The target was plasmid stabilization protein ParE.

Target sequence: MPKIALTSKADSDLEGIYEHYEPRLGAEKAEEVISQVLEAITRLETFPQLGKASDIPDCRELIISNYPYRSIYTRKGDTILIYRILHQHAERPEDW

Starting minibinder: EIVFPPAPDMRELRRLLREALSDRERGRVHVLRRRDVTVRLRRLEDGDHYFELSRDGRVIFEYEGPRPETALRVALAMVRTALQ

This is the structural model for those sequences.
Amino acid sequence: MPKIALTSKADSDLEGIYEHYEPRLGAEKAEEVISQVLEAITRLETFPQLGKASDIPDCRELIISNYPYRSIYTRKGDTILIYRILHQHAERPEDW
Amino acid sequence: EIVFPPAPDMRELRRLLREALSDRERGRVHVLRRRDVTVRLRRLEDGDHYFELSRDGRVIFEYEGPRPETALRVALAMVRTALQ
Repeated sequence: MPKIALTSKADSDLEGIYEHYEPRLGAEKAEEVISQVLEAITRLETFPQLGKASDIPDCRELIISNYPYRSIYTRKGDTILIYRILHQHAERPEDW
Repeated sequence: EIVFPPAPDMRELRRLLREALSDRERGRVHVLRRRDVTVRLRRLEDGDHYFELSRDGRVIFEYEGPRPETALRVALAMVRTALQ
């Protein structure tokens, strides 16, 4: 079964999610959102094809339940690489 | 290599992770455990925090990032998830 790895950009995306929720709903809720995003991503270990095909070549997109986020990922050998964790309305940068 | 005693709960794991993340020494590995989940954490030469999370000797998650608080949140969330 593949391992999961976050890129530096995905790490920054998680920080942005925390910074969005913490001032609005408090630290406990912000941590819960981060936990639920990561929990959804861990399902890719067992079901790497769970996401849908992305417009970005060789990538798939996992929709995060209960929150308006999607994760962009690809598989490189025995590793599932998480490129981004974006709000559903976020524009896709050309330079993925 | 610094091996911490196994954490008996998530609150103690958080405390030990904060201590490990405060170490400024590059390359020094901290080993933290909660039940059958292990976190091996170090600072990379560029100052980033890096860890591998494993269960039963198999690495299931890798992390690299510059912010200790984000590393802490991710580590705790991933340990909690692995223990479910």

All structures and binding outcomes here were predicted by computation, and none was measured in an assay.

The first mutant changed the binder's aspartate 9 to serine and was predicted to bind about as well as the starting design. Neither side chain made steady contact with ParE from this loop. Elsewhere, binder Thr70 lost its hydrogen bond to target Glu15 and binder Arg73 lost its salt bridge to the same residue, which suggested that those links contributed little. The starting design remained the parent sequence, the one on which further mutations were made.

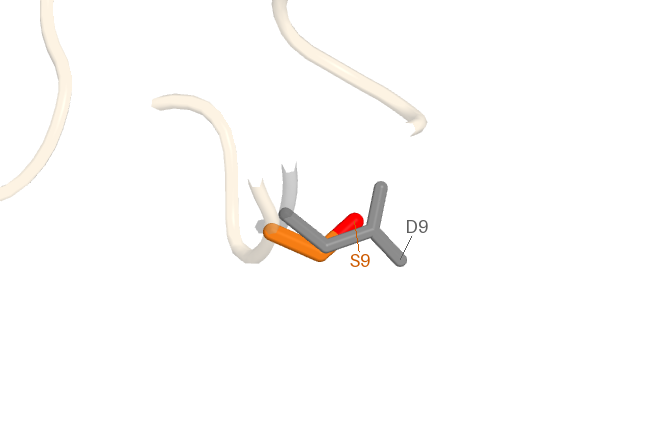
Aspartate 9 to serine, with the old side chain in gray and the new in orange; target residues, blue in close-ups, were too distant to draw here. Each close-up shows one of several predicted models, with close polar atoms joined by dashes; the text goes by what most predictions agree on, which may be fewer bonds.

Combining phenylalanine 61 to tyrosine, arginine 73 to lysine and arginine 80 to glutamate made predicted binding far worse. In the parent sequence, Phe61 lay against target Ile4 and Leu6, Arg73 paired with target Glu15 and leaned on Tyr18, and Arg80 had no regular partner. The mutant could not be placed reliably on ParE. A hydroxyl among hydrophobic side chains was one possible cause, but the three mutations could not be separated.

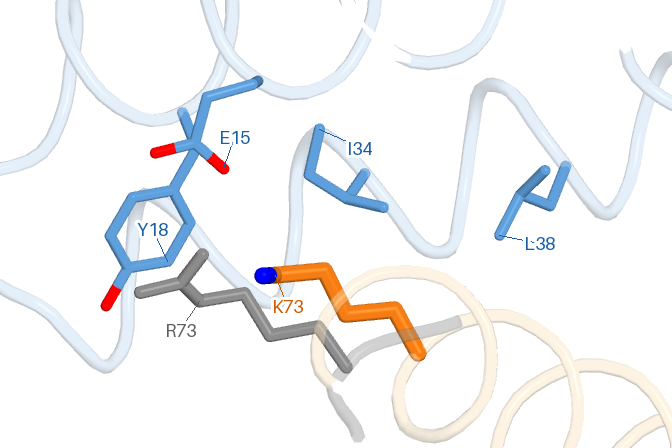
Arginine 73 to lysine, with target Glu15, Tyr18, Ile34 and Leu38.

A mutant carrying tyrosine 63 to phenylalanine, arginine 67 to leucine and methionine 78 to phenylalanine was also predicted to bind far worse. It gave no trustworthy complex to inspect. The mutations removed both the hydroxyl and the positive charge that had engaged target Asp11, and put a rigid ring where flexible Met78 had fitted against target Leu38 and Thr42. Any of these could have contributed.

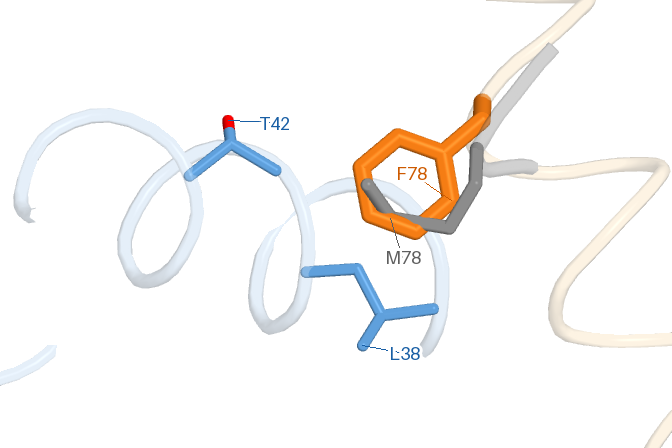
Methionine 78 to phenylalanine, beside target Leu38 and Thr42.

Glutamate 62 to valine left predicted binding essentially unchanged. This residue, on the binder's fourth strand, formed backbone hydrogen bonds with target Ile4 and Leu6. Valine preserved them and still touched target Lys3 and Ala5, although the salt bridge to Lys3 was gone. The backbone pairing seemed to matter more than the charge, and the mutation was not kept.

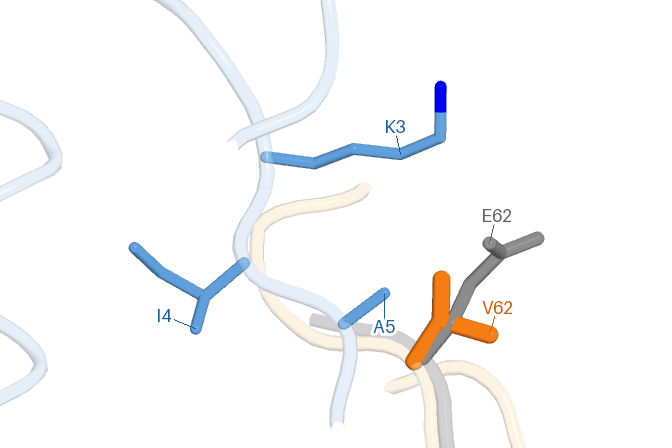
Glutamate 62 to valine, alongside target Lys3, Ile4 and Ala5.

Glutamate 62 to methionine, tyrosine 63 to lysine and arginine 67 to lysine together gave a mutant predicted to bind better. Met62 kept the backbone pairing and rested against target Lys3 and Ala5. Tyr63 had touched target Leu6 and hydrogen bonded to Asp11, whereas Lys63 formed a salt bridge with Asp11. In the following loop, position 67 traded its bridge to target Asp11 for bridges to Glu15 and Glu19, while binder Thr70 and Arg73 lost their polar links to Glu15. The lysines appeared to spread positive charge more usefully along this acidic helix, though the gain belonged to the set as a whole. This mutant became the parent sequence.

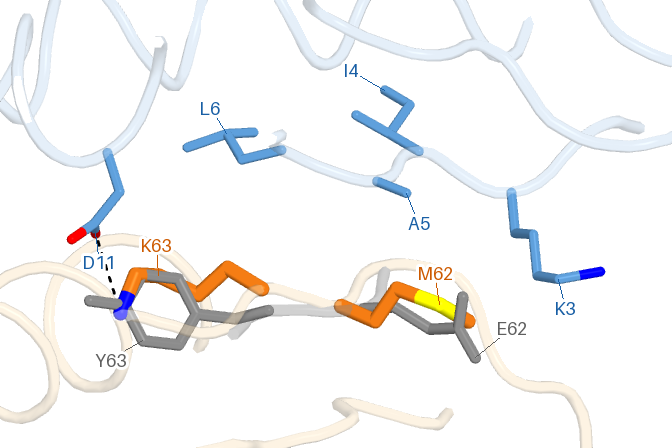
Glutamate 62 to methionine and tyrosine 63 to lysine, with target Lys3 through Leu6 and Asp11.

With lysine 63 changed back to tyrosine, the design was predicted to bind far worse than the new parent sequence. The ring regained its contact with target Leu6, but a hydrogen bond replaced the salt bridge to Asp11. This reversion isolated position 63 and suggested that, in this background, a charge facing Asp11 was worth more than the extra packing.

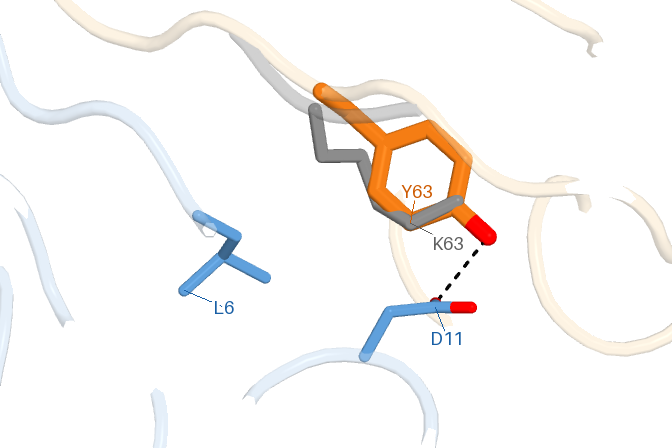
Lysine 63 to tyrosine, near target Leu6 and Asp11.

Threonine 70 to asparagine made no appreciable difference to predicted binding. From the binder's second helix, Thr70 had only grazed target Asp11 and Glu15, while Asn70 hydrogen bonded to Asp11 and lay against Glu15. The new bond may only have repaid the cost of taking those polar groups out of water. Threonine stayed.

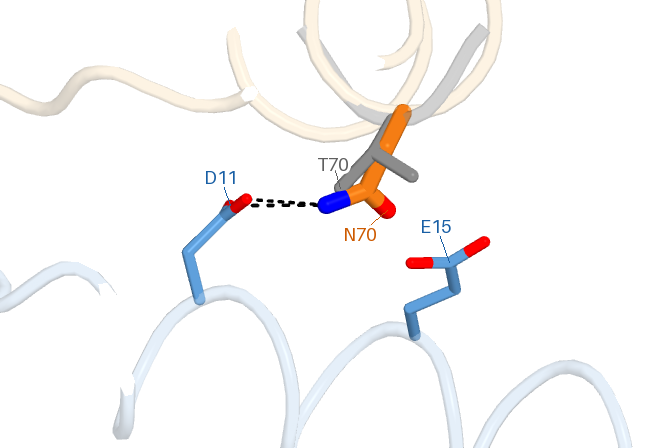
Threonine 70 to asparagine, with target Asp11 and Glu15.

Mutating arginine 14 to tyrosine led to far worse predicted binding. Neither residue, on the binder's first helix, held a steady contact with ParE, so the effect looked indirect. Binder Lys67 lost its packing and salt bridge with target Glu15, and Phe61 shifted from target Leu6 to Thr42. New contacts from binder Thr70 to Glu15 and Met78 to Leu6 apparently did not compensate. Removing a positive charge near an acidic surface may also have hurt.

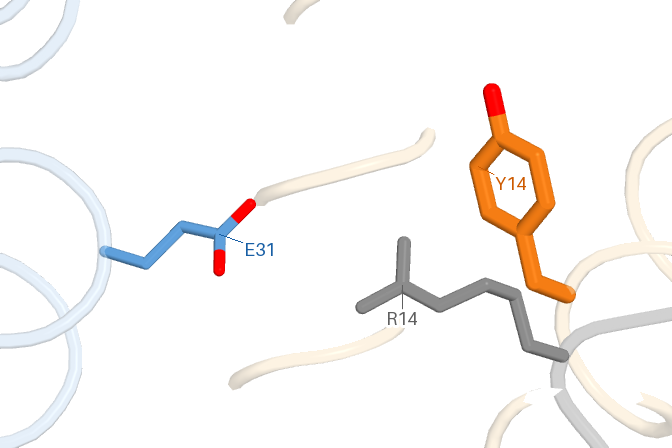
Arginine 14 to tyrosine, with target Glu31.

The next mutant combined isoleucine 60 to methionine, phenylalanine 61 to isoleucine and methionine 62 to glutamate, and was predicted to bind far worse. The strand's backbone hydrogen bonds survived, and Glu62 restored the salt bridge to target Lys3. However, Ile61 touched target Thr42 instead of Ile4 and Leu6. Among other rearrangements, binder Val74 came away from target Leu38, and Met78 exchanged target Thr42 for Leu6. Losing the aromatic ring plausibly disturbed the hydrophobic center of the interface, although that mutation was not tested alone.

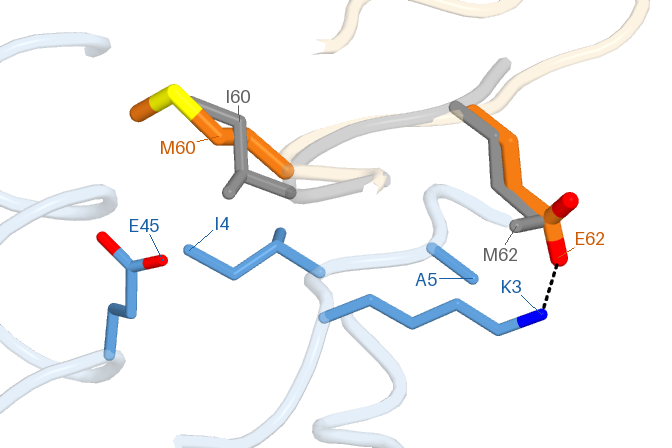
Methionine 62 to glutamate and isoleucine 60 to methionine, with target Lys3, Ile4, Ala5 and Glu45.

Lysine 63 to leucine, glutamate 64 to arginine and lysine 67 to glutamate came next, and predicted binding was far worse. No dependable binding mode emerged. Both lysines that had paired with target Asp11, Glu15 and Glu19 were gone, and Glu67 would be expected to repel that patch. An arginine at position 64, where glutamate had been only at the fringe of the interface, was evidently no substitute.

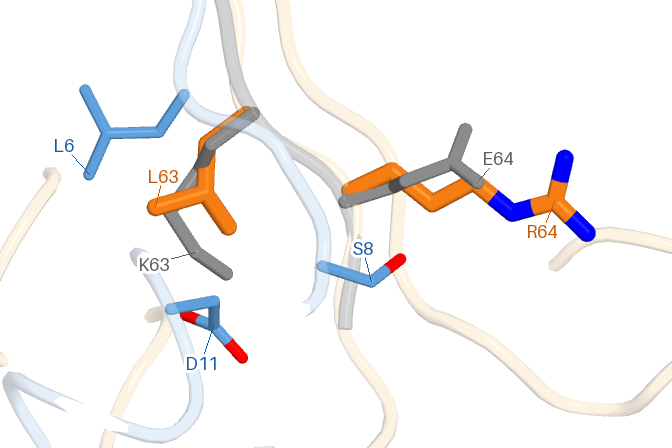
Lysine 63 to leucine and glutamate 64 to arginine, near target Leu6, Ser8 and Asp11.

A mutant with arginine 14 to aspartate, isoleucine 60 to tyrosine and phenylalanine 61 to valine was likewise predicted to bind far worse. Its position on the target was uncertain, leaving only the old contacts to reason from. Valine was probably too short to replace Phe61 against target Ile4 and Leu6. The charge reversal at position 14 could also have mattered, as could the larger side chain at position 60, whose backbone had paired with target Ile4.

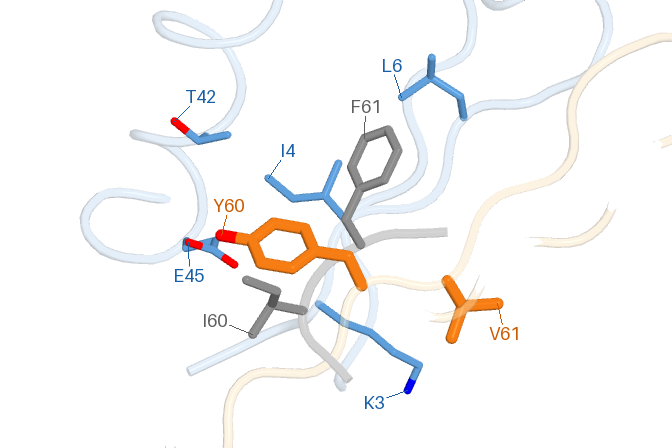
Isoleucine 60 to tyrosine and phenylalanine 61 to valine, overlaid on the parent sequence's pose, with target Lys3, Ile4, Leu6, Thr42 and Glu45.

Lysine 63 to histidine was predicted to bind worse. Like tyrosine, histidine reached target Leu6 and offered Asp11 a hydrogen bond in place of the salt bridge. Histidine is mostly uncharged at neutral pH, so both substitutions pointed to a preference for a full positive charge here. Lys63 was retained.

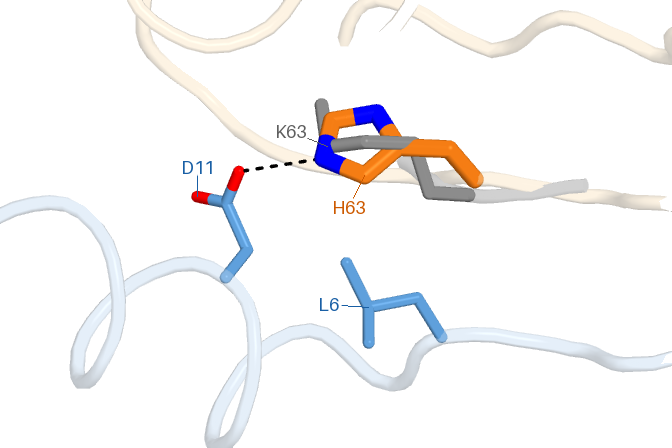
Lysine 63 to histidine, beside target Leu6 and Asp11.

After valine 3 was changed to threonine, predicted binding stayed about the same. This binder loop position had no lasting contact with ParE in either form, so a polar side chain of similar size had little to disturb. The mutation was not carried forward.

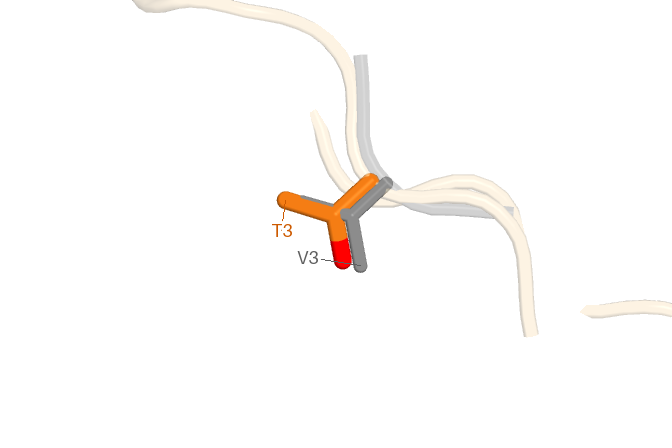
Valine 3 to threonine, with no target residue near enough to show.

Phenylalanine 61 to tyrosine, this time alone, was predicted to bind far worse. One added hydroxyl was enough to leave the binder without a reliable placement. Phe61 had sat against target Ile4 and Leu6, whose side chains cannot hydrogen bond, so the hydroxyl probably either clashed or would have been buried without a partner. This mutation could have accounted for the earlier triple mutant that contained it, though its companions there were not thereby cleared.

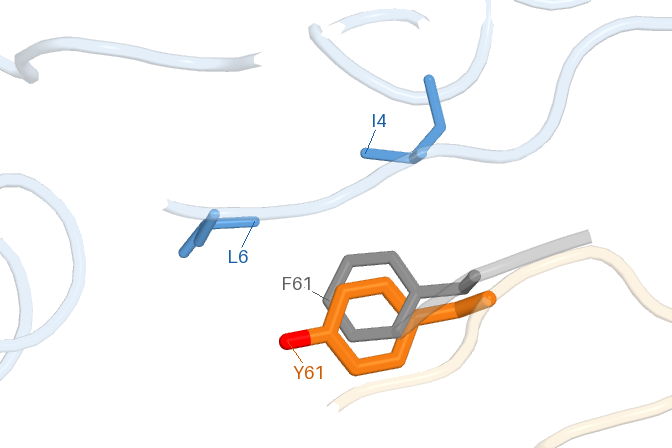
Phenylalanine 61 to tyrosine, with target Ile4 and Leu6.

When phenylalanine 61 to tyrosine was joined by arginine 73 to lysine and methionine 78 to arginine, predicted binding was again far worse. The binder sat differently on the target, with Tyr61 away from Ile4 and Leu6 and just brushing Asp11. Lys73 still met target Tyr18, as arginine had. Arg78 kept contact with target Leu38 but left Thr42 and formed a salt bridge to Asp11. That bridge belonged to a rearranged complex and apparently did not make up for the lost packing.

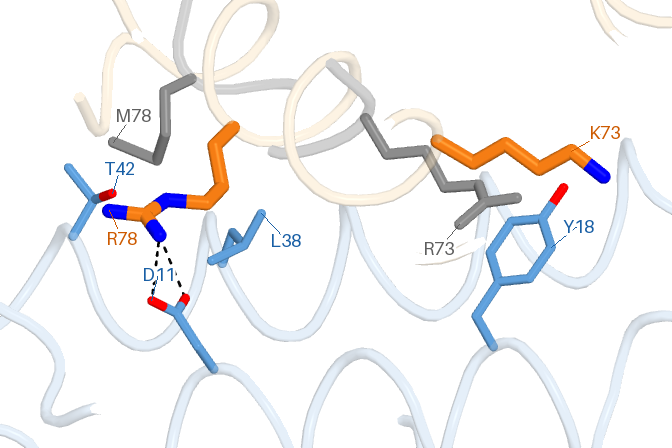
Methionine 78 to arginine and arginine 73 to lysine, with target Asp11, Tyr18, Leu38 and Thr42.

Threonine 81 to isoleucine was predicted to bind better. On the binder's second helix, Thr81 had rested against target Glu39 and Thr42. Isoleucine kept both contacts and also reached Leu38, which binder Val74 and Met78 already touched. Replacing the hydroxyl with a larger nonpolar group likely extended this hydrophobic cluster, and isoleucine also tends to suit a helix somewhat better than threonine. This mutant became the parent sequence.

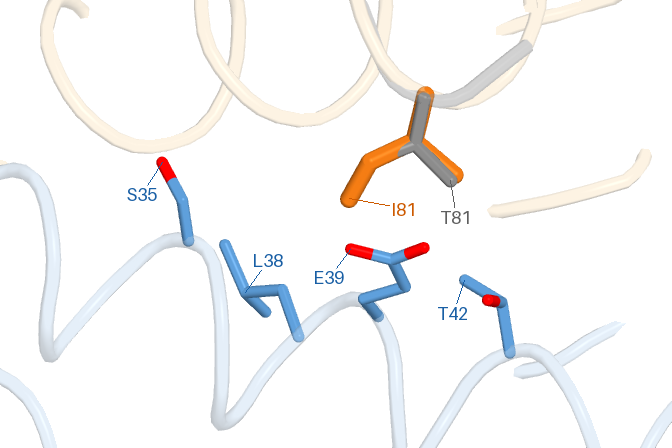
Threonine 81 to isoleucine, with target Ser35, Leu38, Glu39 and Thr42.

On that background, phenylalanine 61 to tyrosine, glutamate 64 to glutamine and valine 74 to alanine produced far worse predicted binding. No convincing complex was found. In the parent sequence, Phe61 touched target Leu38 as well as Ile4 and Leu6, Val74 also met Leu38, and Glu64 only skimmed target Ser8 and Asp11. Tyr61 was the leading suspect given its effect alone, and shrinking Val74 may have loosened the same cluster.

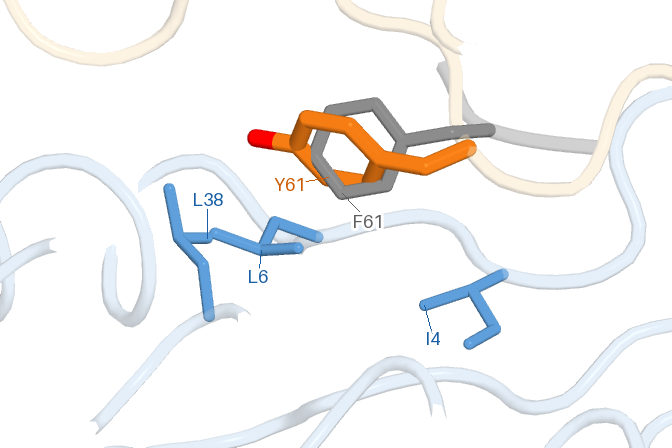
Phenylalanine 61 to tyrosine, with target Ile4, Leu6 and Leu38.

The best design overall carried glutamate 62 to methionine, tyrosine 63 to lysine, arginine 67 to lysine and threonine 81 to isoleucine. It was predicted to bind far better than the starting design, and its interface was modelled with confidence.

Final sequence: EIVFPPAPDMRELRRLLREALSDRERGRVHVLRRRDVTVRLRRLEDGDHYFELSRDGRVIFMKEGPKPETALRVALAMVRIALQ

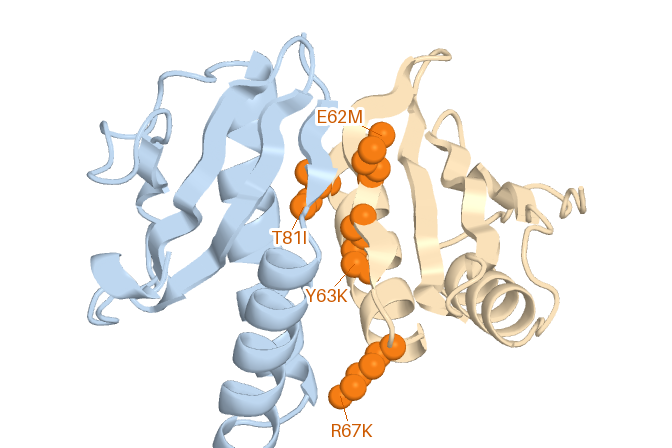
The whole final complex, with ParE in pale blue, the binder in pale orange and the side chains that differ from the start as orange spheres.

The predictions favored a binder whose strand paired with the backbone of ParE's Ile4 and Leu6 through positions 60 and 62, with no need for a salt bridge from position 62. They favored phenylalanine at binder position 61, against target Ile4, Leu6 and Leu38, supported by nonpolar Val74, Met78 and Ile81 over the target's Leu38 and Thr42 patch. Along ParE's acidic helix, the preferred arrangement had binder Lys63 facing Asp11, Lys67 facing Glu15 and Glu19, and Arg73 resting on Tyr18.

The clearest mutations to avoid were tyrosine at position 61, a neutral ring in place of Lys63, and tyrosine in place of Arg14, even though Arg14 made no steady contact. Smaller side chains at 61, leucine or glutamate at 67, and phenylalanine or arginine at 78 were also disfavored, but were seen only in combination with other mutations.